Q: What is the target?

A: It is a sulfide:quinone oxidoreductase from Pseudomonadota, possibly just one domain of it. Every structure and effect on binding discussed here is predicted by computation, and none is measured.

Q: The target sequence is: MDIRPLDEALSASPQIAPEDLPAIAAQGFRSVISNRPDGEEPGQPSAEDLRQAAEAAGLAFAHVPVVGGAISDQDVADFREALANLPQPVFGFCRTGTRTTTLWALANAGAQTPENLIARAKSAGYDLGALRPRLEGAAS

The starting minibinder, 63 residues long, is: RFEEVARLMDPEAYRKLSPLPPQAQEWFVEGFEYYVRRNGISRRDLRAGVRRFFYEHVLPLMD

Where is the site?

A: It covers the target's Gly68 to Asp73, much of Cys94 to Thr102, and most of Asp127 to Glu136. The binder's helix 3 lays Trp27 on target Arg134 and Tyr34 on target Arg132 and Pro133. Its helix 4 and tail reach the rest.

Q: The first mutant of the binder is Glu4Asp/Met62Phe. Glu4 has no lasting target contact, while Met62 rests on the target's Gly68 and Gly69. What happens?

A: It scores above the starting design and becomes the parent, the design that mutants are built on and compared with. Phe62 covers the same glycines, Asp4 stays clear, and binder Leu61 shifts from target Leu128 to Leu131. A flat ring may suit the exposed glycine backbone, but neither substitution is tested alone.

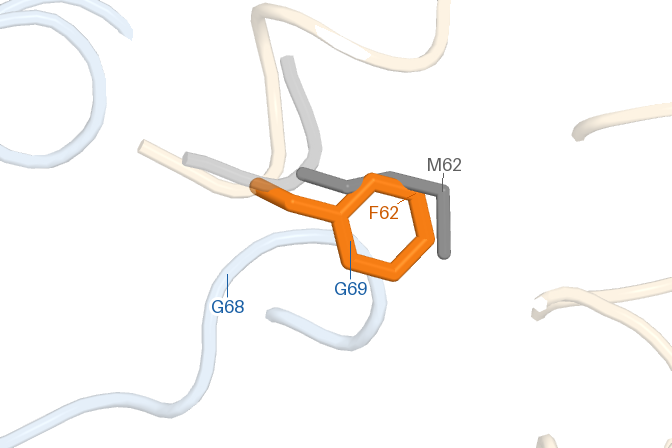
Met62Phe by target Gly68 and Gly69, with the old side chain gray, the new one orange and target residues blue. The close-ups each come from a single predicted structure, whose polar contacts are dashed; a bond that most other predictions lack is treated as absent in the text.

Q: What about Leu20Met/Val58Pro? Leu20 grazes the target's Gly69 and Ala70, and Val58 grazes its Ala130.

A: The pair scores far below the parent, with no reliable pose. Proline may disrupt helix 4, though the two effects cannot be separated.

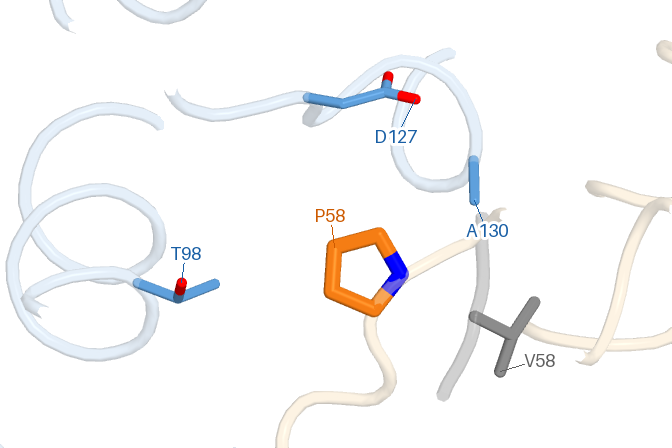
Val58Pro, overlaid on the parent's pose, near target Thr98, Asp127 and Ala130.

Q: Glu30, in helix 3, only brushes target Pro133. How does Glu30Asp do?

A: This one scores above the parent and replaces it. Asp30 packs against Pro133, so the shorter side chain seems to fit the proline ring better while keeping its charge.

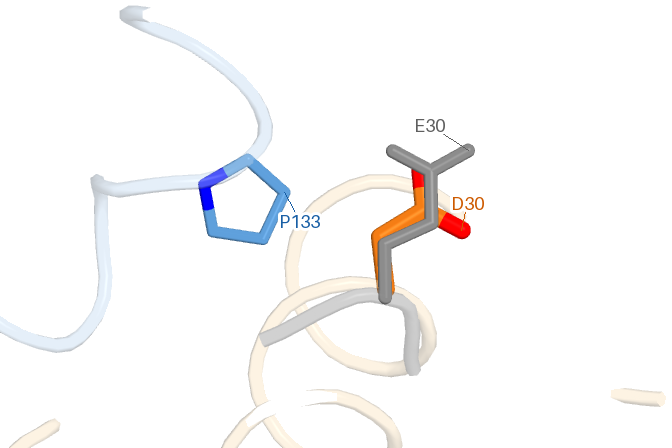
Glu30Asp beside target Pro133.

Q: Its neighbor Gly31 makes slight contact with the target's Ala130 and Pro133. And Gly31Tyr?

A: It lands far below the parent. Tyr31 does press on target Ala130, Leu131 and Pro133, but the ring probably crowds a spot where the helices need to lie close.

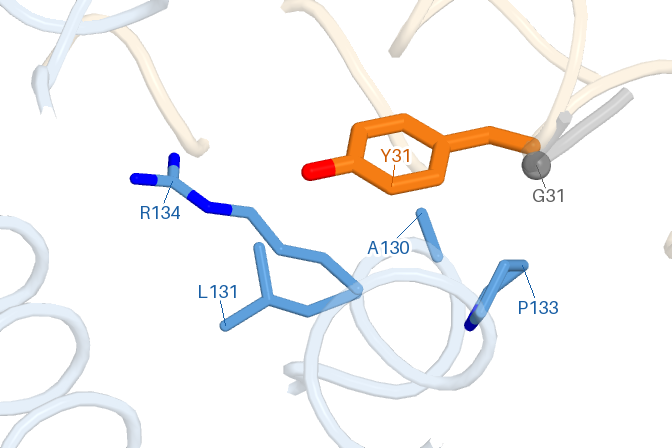
Gly31Tyr among target Ala130, Leu131, Pro133 and Arg134.

Q: Leu61, in helix 4, packs against target Leu131 and makes a backbone hydrogen bond with target Gly69. What does Leu61Arg do?

A: The mutant scores far below the parent and has no dependable pose. A long, charged side chain is likely a poor match for this partly nonpolar patch.

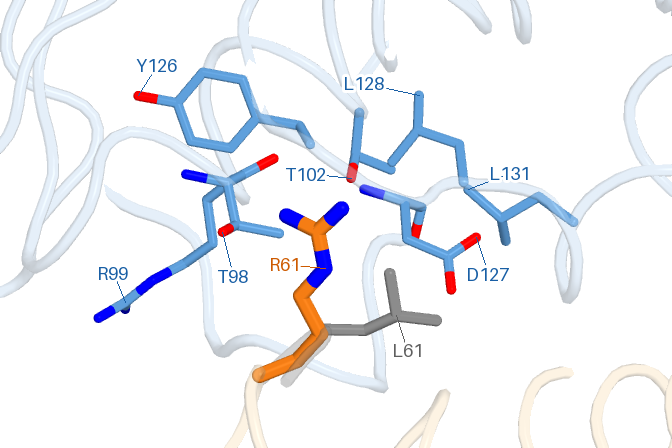
Leu61Arg, overlaid on the parent's pose, near target Thr98, Arg99, Leu128 and Leu131.

Q: And Leu61Phe, at that same contact with target Leu131?

A: It scores below the parent. Phe61 keeps the backbone bond and touches target Thr102, Leu128, Ala130 and Leu131. However, binder Ala24 leaves target Ala70, and binder Asp63 loses a backbone bond to target Thr96, suggesting that the ring nudges the binder out of place.

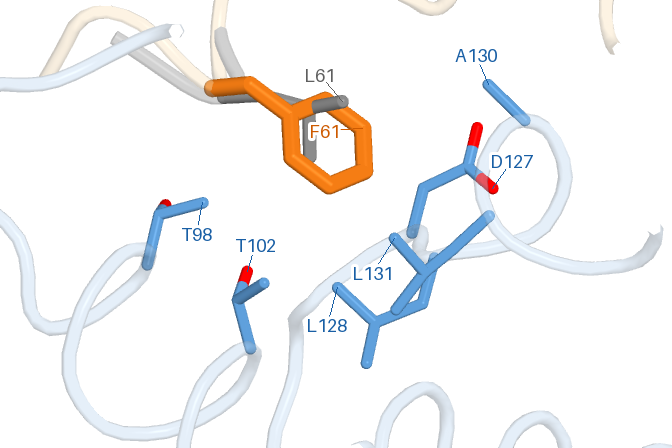
Leu61Phe among target Thr102, Leu128, Ala130 and Leu131.

Q: Back at Gly31, which skims target Ala130 and Pro133, how does Gly31Ala fare?

A: Below the parent. Ala31 packs on Pro133, and binder Tyr34 gains a hydrogen bond to target Arg132. But binder Asp30 comes off Pro133, binder Leu61 off target Leu131, and binder Asp63 loses a backbone bond to target Arg95. Even a methyl group appears to wedge the surfaces apart.

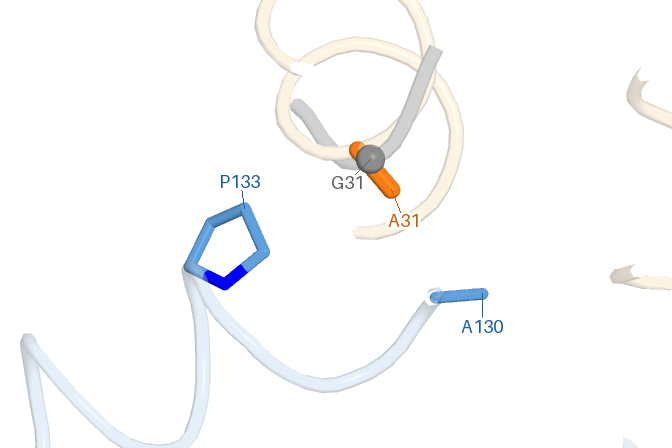
Gly31Ala beside target Ala130 and Pro133.

Q: What about Gly31Trp, facing those same two target residues?

A: It falls far below the parent, and no trustworthy pose emerges. With alanine and tyrosine, this suggests there is little room for any side chain here.

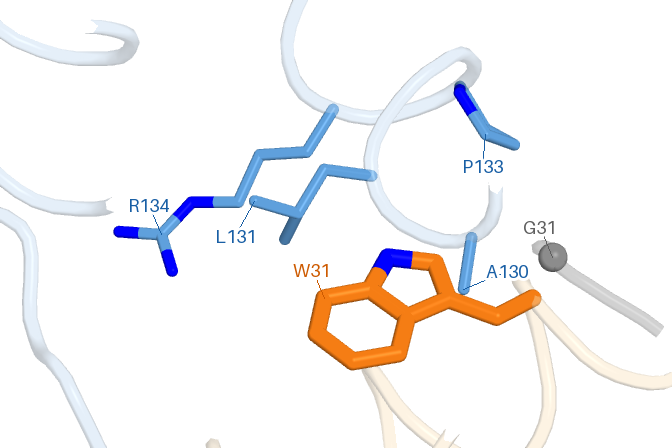
Gly31Trp near target Ala130, Leu131, Pro133 and Arg134.

Q: Leu61Met again changes the residue resting on target Leu131. What comes of it?

A: The mutant scores below the parent. Met61 retains Leu131 and the backbone bond to target Gly69, and adds target Thr98. The contacts don't explain the drop, though branched leucine may fit more snugly than flexible methionine.

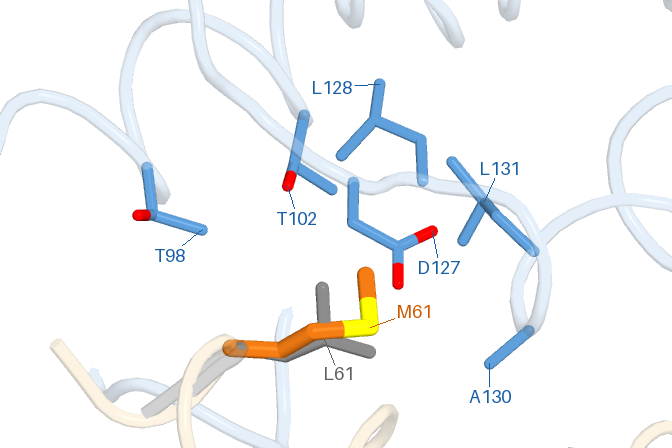
Leu61Met near target Thr98 and Leu131.

Q: And Leu61His, at the same spot by target Gly69 and Leu131?

A: It ends up far below the parent, without a reliable pose. A polar ring is presumably a poor partner for the target's leucine.

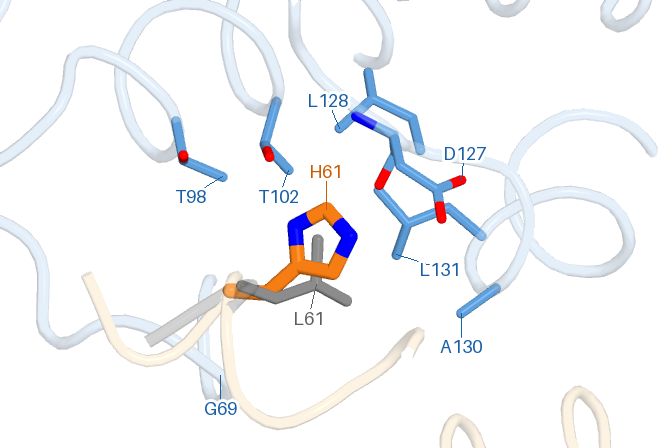
Leu61His, overlaid on the parent's pose, near target Gly69, Leu128 and Leu131.

Q: In the parent, Tyr34 lies against the target's Arg132 and Pro133. How does Tyr34Lys score?

A: Far below the parent. Lys34 trades that packing for a salt bridge with target Glu136, binder Arg38 comes near target Arg132, and binder Ala24 and Leu61 lose their packing. Extra positive charge beside Arg132 may cost more than the bridge returns.

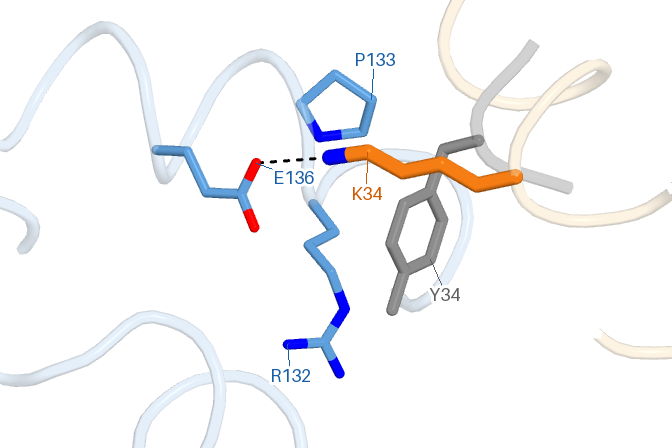
Tyr34Lys near target Arg132, Pro133 and Glu136.

Q: What about Tyr34Phe, on the same arginine and proline?

A: That mutant scores below the parent. Phe34 packs on both, so the contacts offer no explanation. The hydroxyl may matter, since it bonds to target Arg132 in some models, including the starting one.

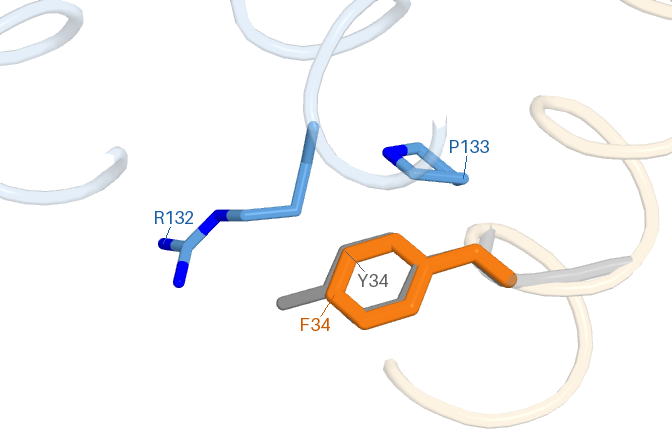
Tyr34Phe against target Arg132 and Pro133.

Q: And Tyr34Asp, replacing that ring on target Arg132 and Pro133?

A: It scores above the parent and is carried forward. Asp34 packs only on Pro133, while binder Arg38 now lies against target Arg132 despite their like charges. A small acid may make room for the two arginines and ease their repulsion, although it forms no salt bridge to the target.

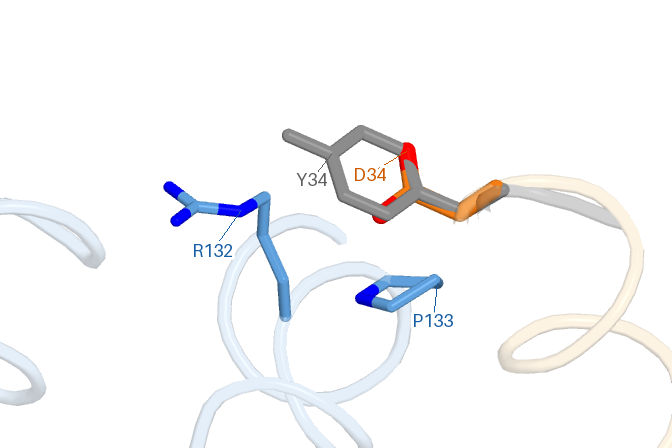
Tyr34Asp near target Arg132 and Pro133.

Q: Next is Leu20Trp/Arg38Ala. Leu20, in a loop, lightly touches target Gly69 and Ala70, and Arg38 sits on target Arg132. What is the result?

A: Together they score far below the parent. Trp20 packs on Gly69 and Ala70, but Ala38 has no lasting contact. Binder Ala24, Trp27 and Asp34 also come away from target Ala70, Ser72 and Pro133, respectively. Helix 3 seems to shift, and either substitution could be responsible.

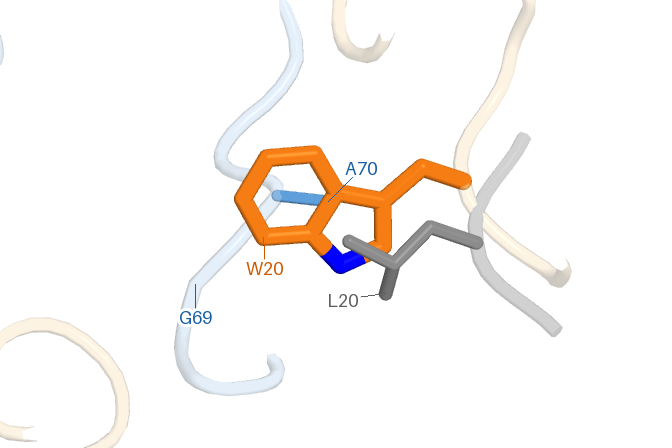
Leu20Trp beside target Gly69 and Ala70.

Q: What does Arg38Asp do by itself, given Arg38's contact with target Arg132?

A: It scores far below the parent. Asp38 makes no steady contact, and the same three helix 3 contacts vanish. Arginine's reach and packing appear to count for more here than an opposite charge.

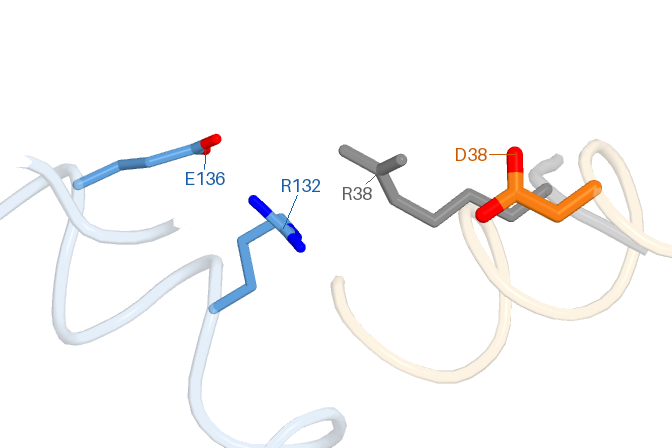
Arg38Asp near target Arg132 and Glu136.

Q: Leu61 still meets target Gly69 and Leu131. How about Leu61Asp?

A: The score is far below the parent's. Asp61 holds the backbone bond but loses Leu131, and binder Ala24 leaves target Ala70. As with arginine and histidine, polarity seems unwelcome here.

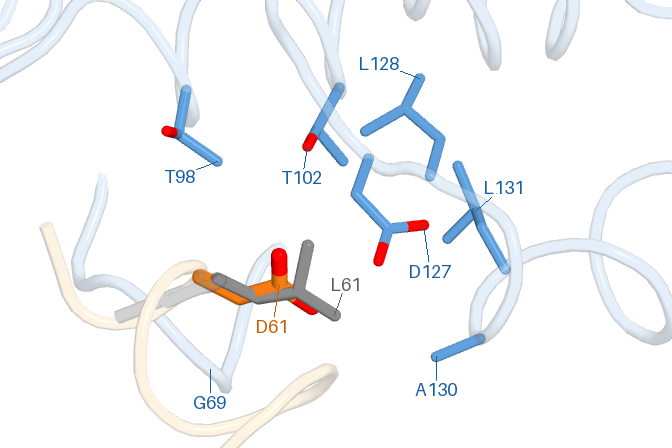
Leu61Asp near target Gly69 and Leu131.

Q: The binder's terminal Asp63 forms a salt bridge with target Arg95, packs on target Thr96 and has a backbone hydrogen bond to target Arg99. What does Asp63Glu do?

A: It scores level with the parent, which stays. Glu63 keeps those contacts and adds packing on Arg95 and backbone bonds to Thr96. Either acid apparently serves.

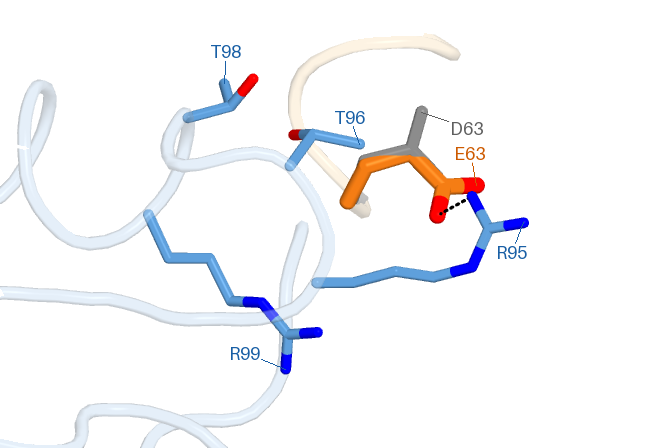
Asp63Glu near target Arg95, Thr96 and Arg99.

Q: Which design is best overall?

A: It is Glu4Asp/Glu30Asp/Tyr34Asp/Met62Phe, which scores far above the start and has a confidently predicted interface.

Its sequence is: RFEDVARLMDPEAYRKLSPLPPQAQEWFVDGFEDYVRRNGISRRDLRAGVRRFFYEHVLPLFD

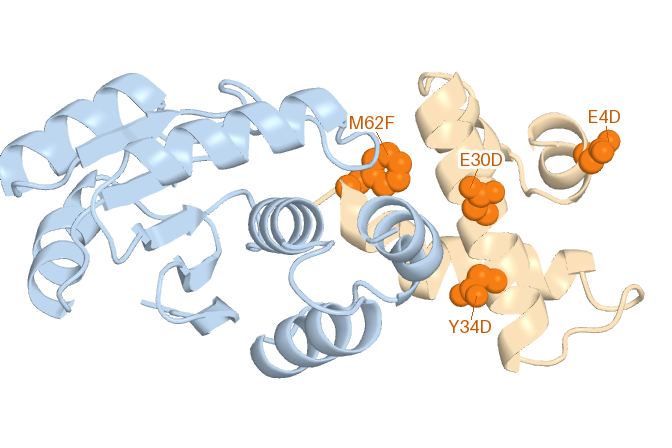
The final complex, with the target pale blue, the binder pale orange and side chains that differ from the start as orange spheres.

Q: So what does this target want from a binder?

A: Along helix 3, the predictions favor short acids at binder positions 30 and 34 against target Pro133, glycine at 31, and arginine at 38 on target Arg132. Toward the tail, they favor leucine at 61 on target Leu131 and either acid at 63 by target Arg95. Phenylalanine at 62 covers target Gly68 and Gly69, though its benefit is never isolated.

Binder Ala24, Trp27, Phe53 and His57 also carry the modelled interface, meeting target Ala70, Arg134, Ala130 and Asp127 respectively, but none is varied.

The predictions argue against a side chain at 31, polar or bulkier residues at 61, lysine or phenylalanine at 34, aspartate at 38, and possibly proline in helix 4. Extra contacts at one position do not ensure stronger predicted binding, especially when others are lost elsewhere.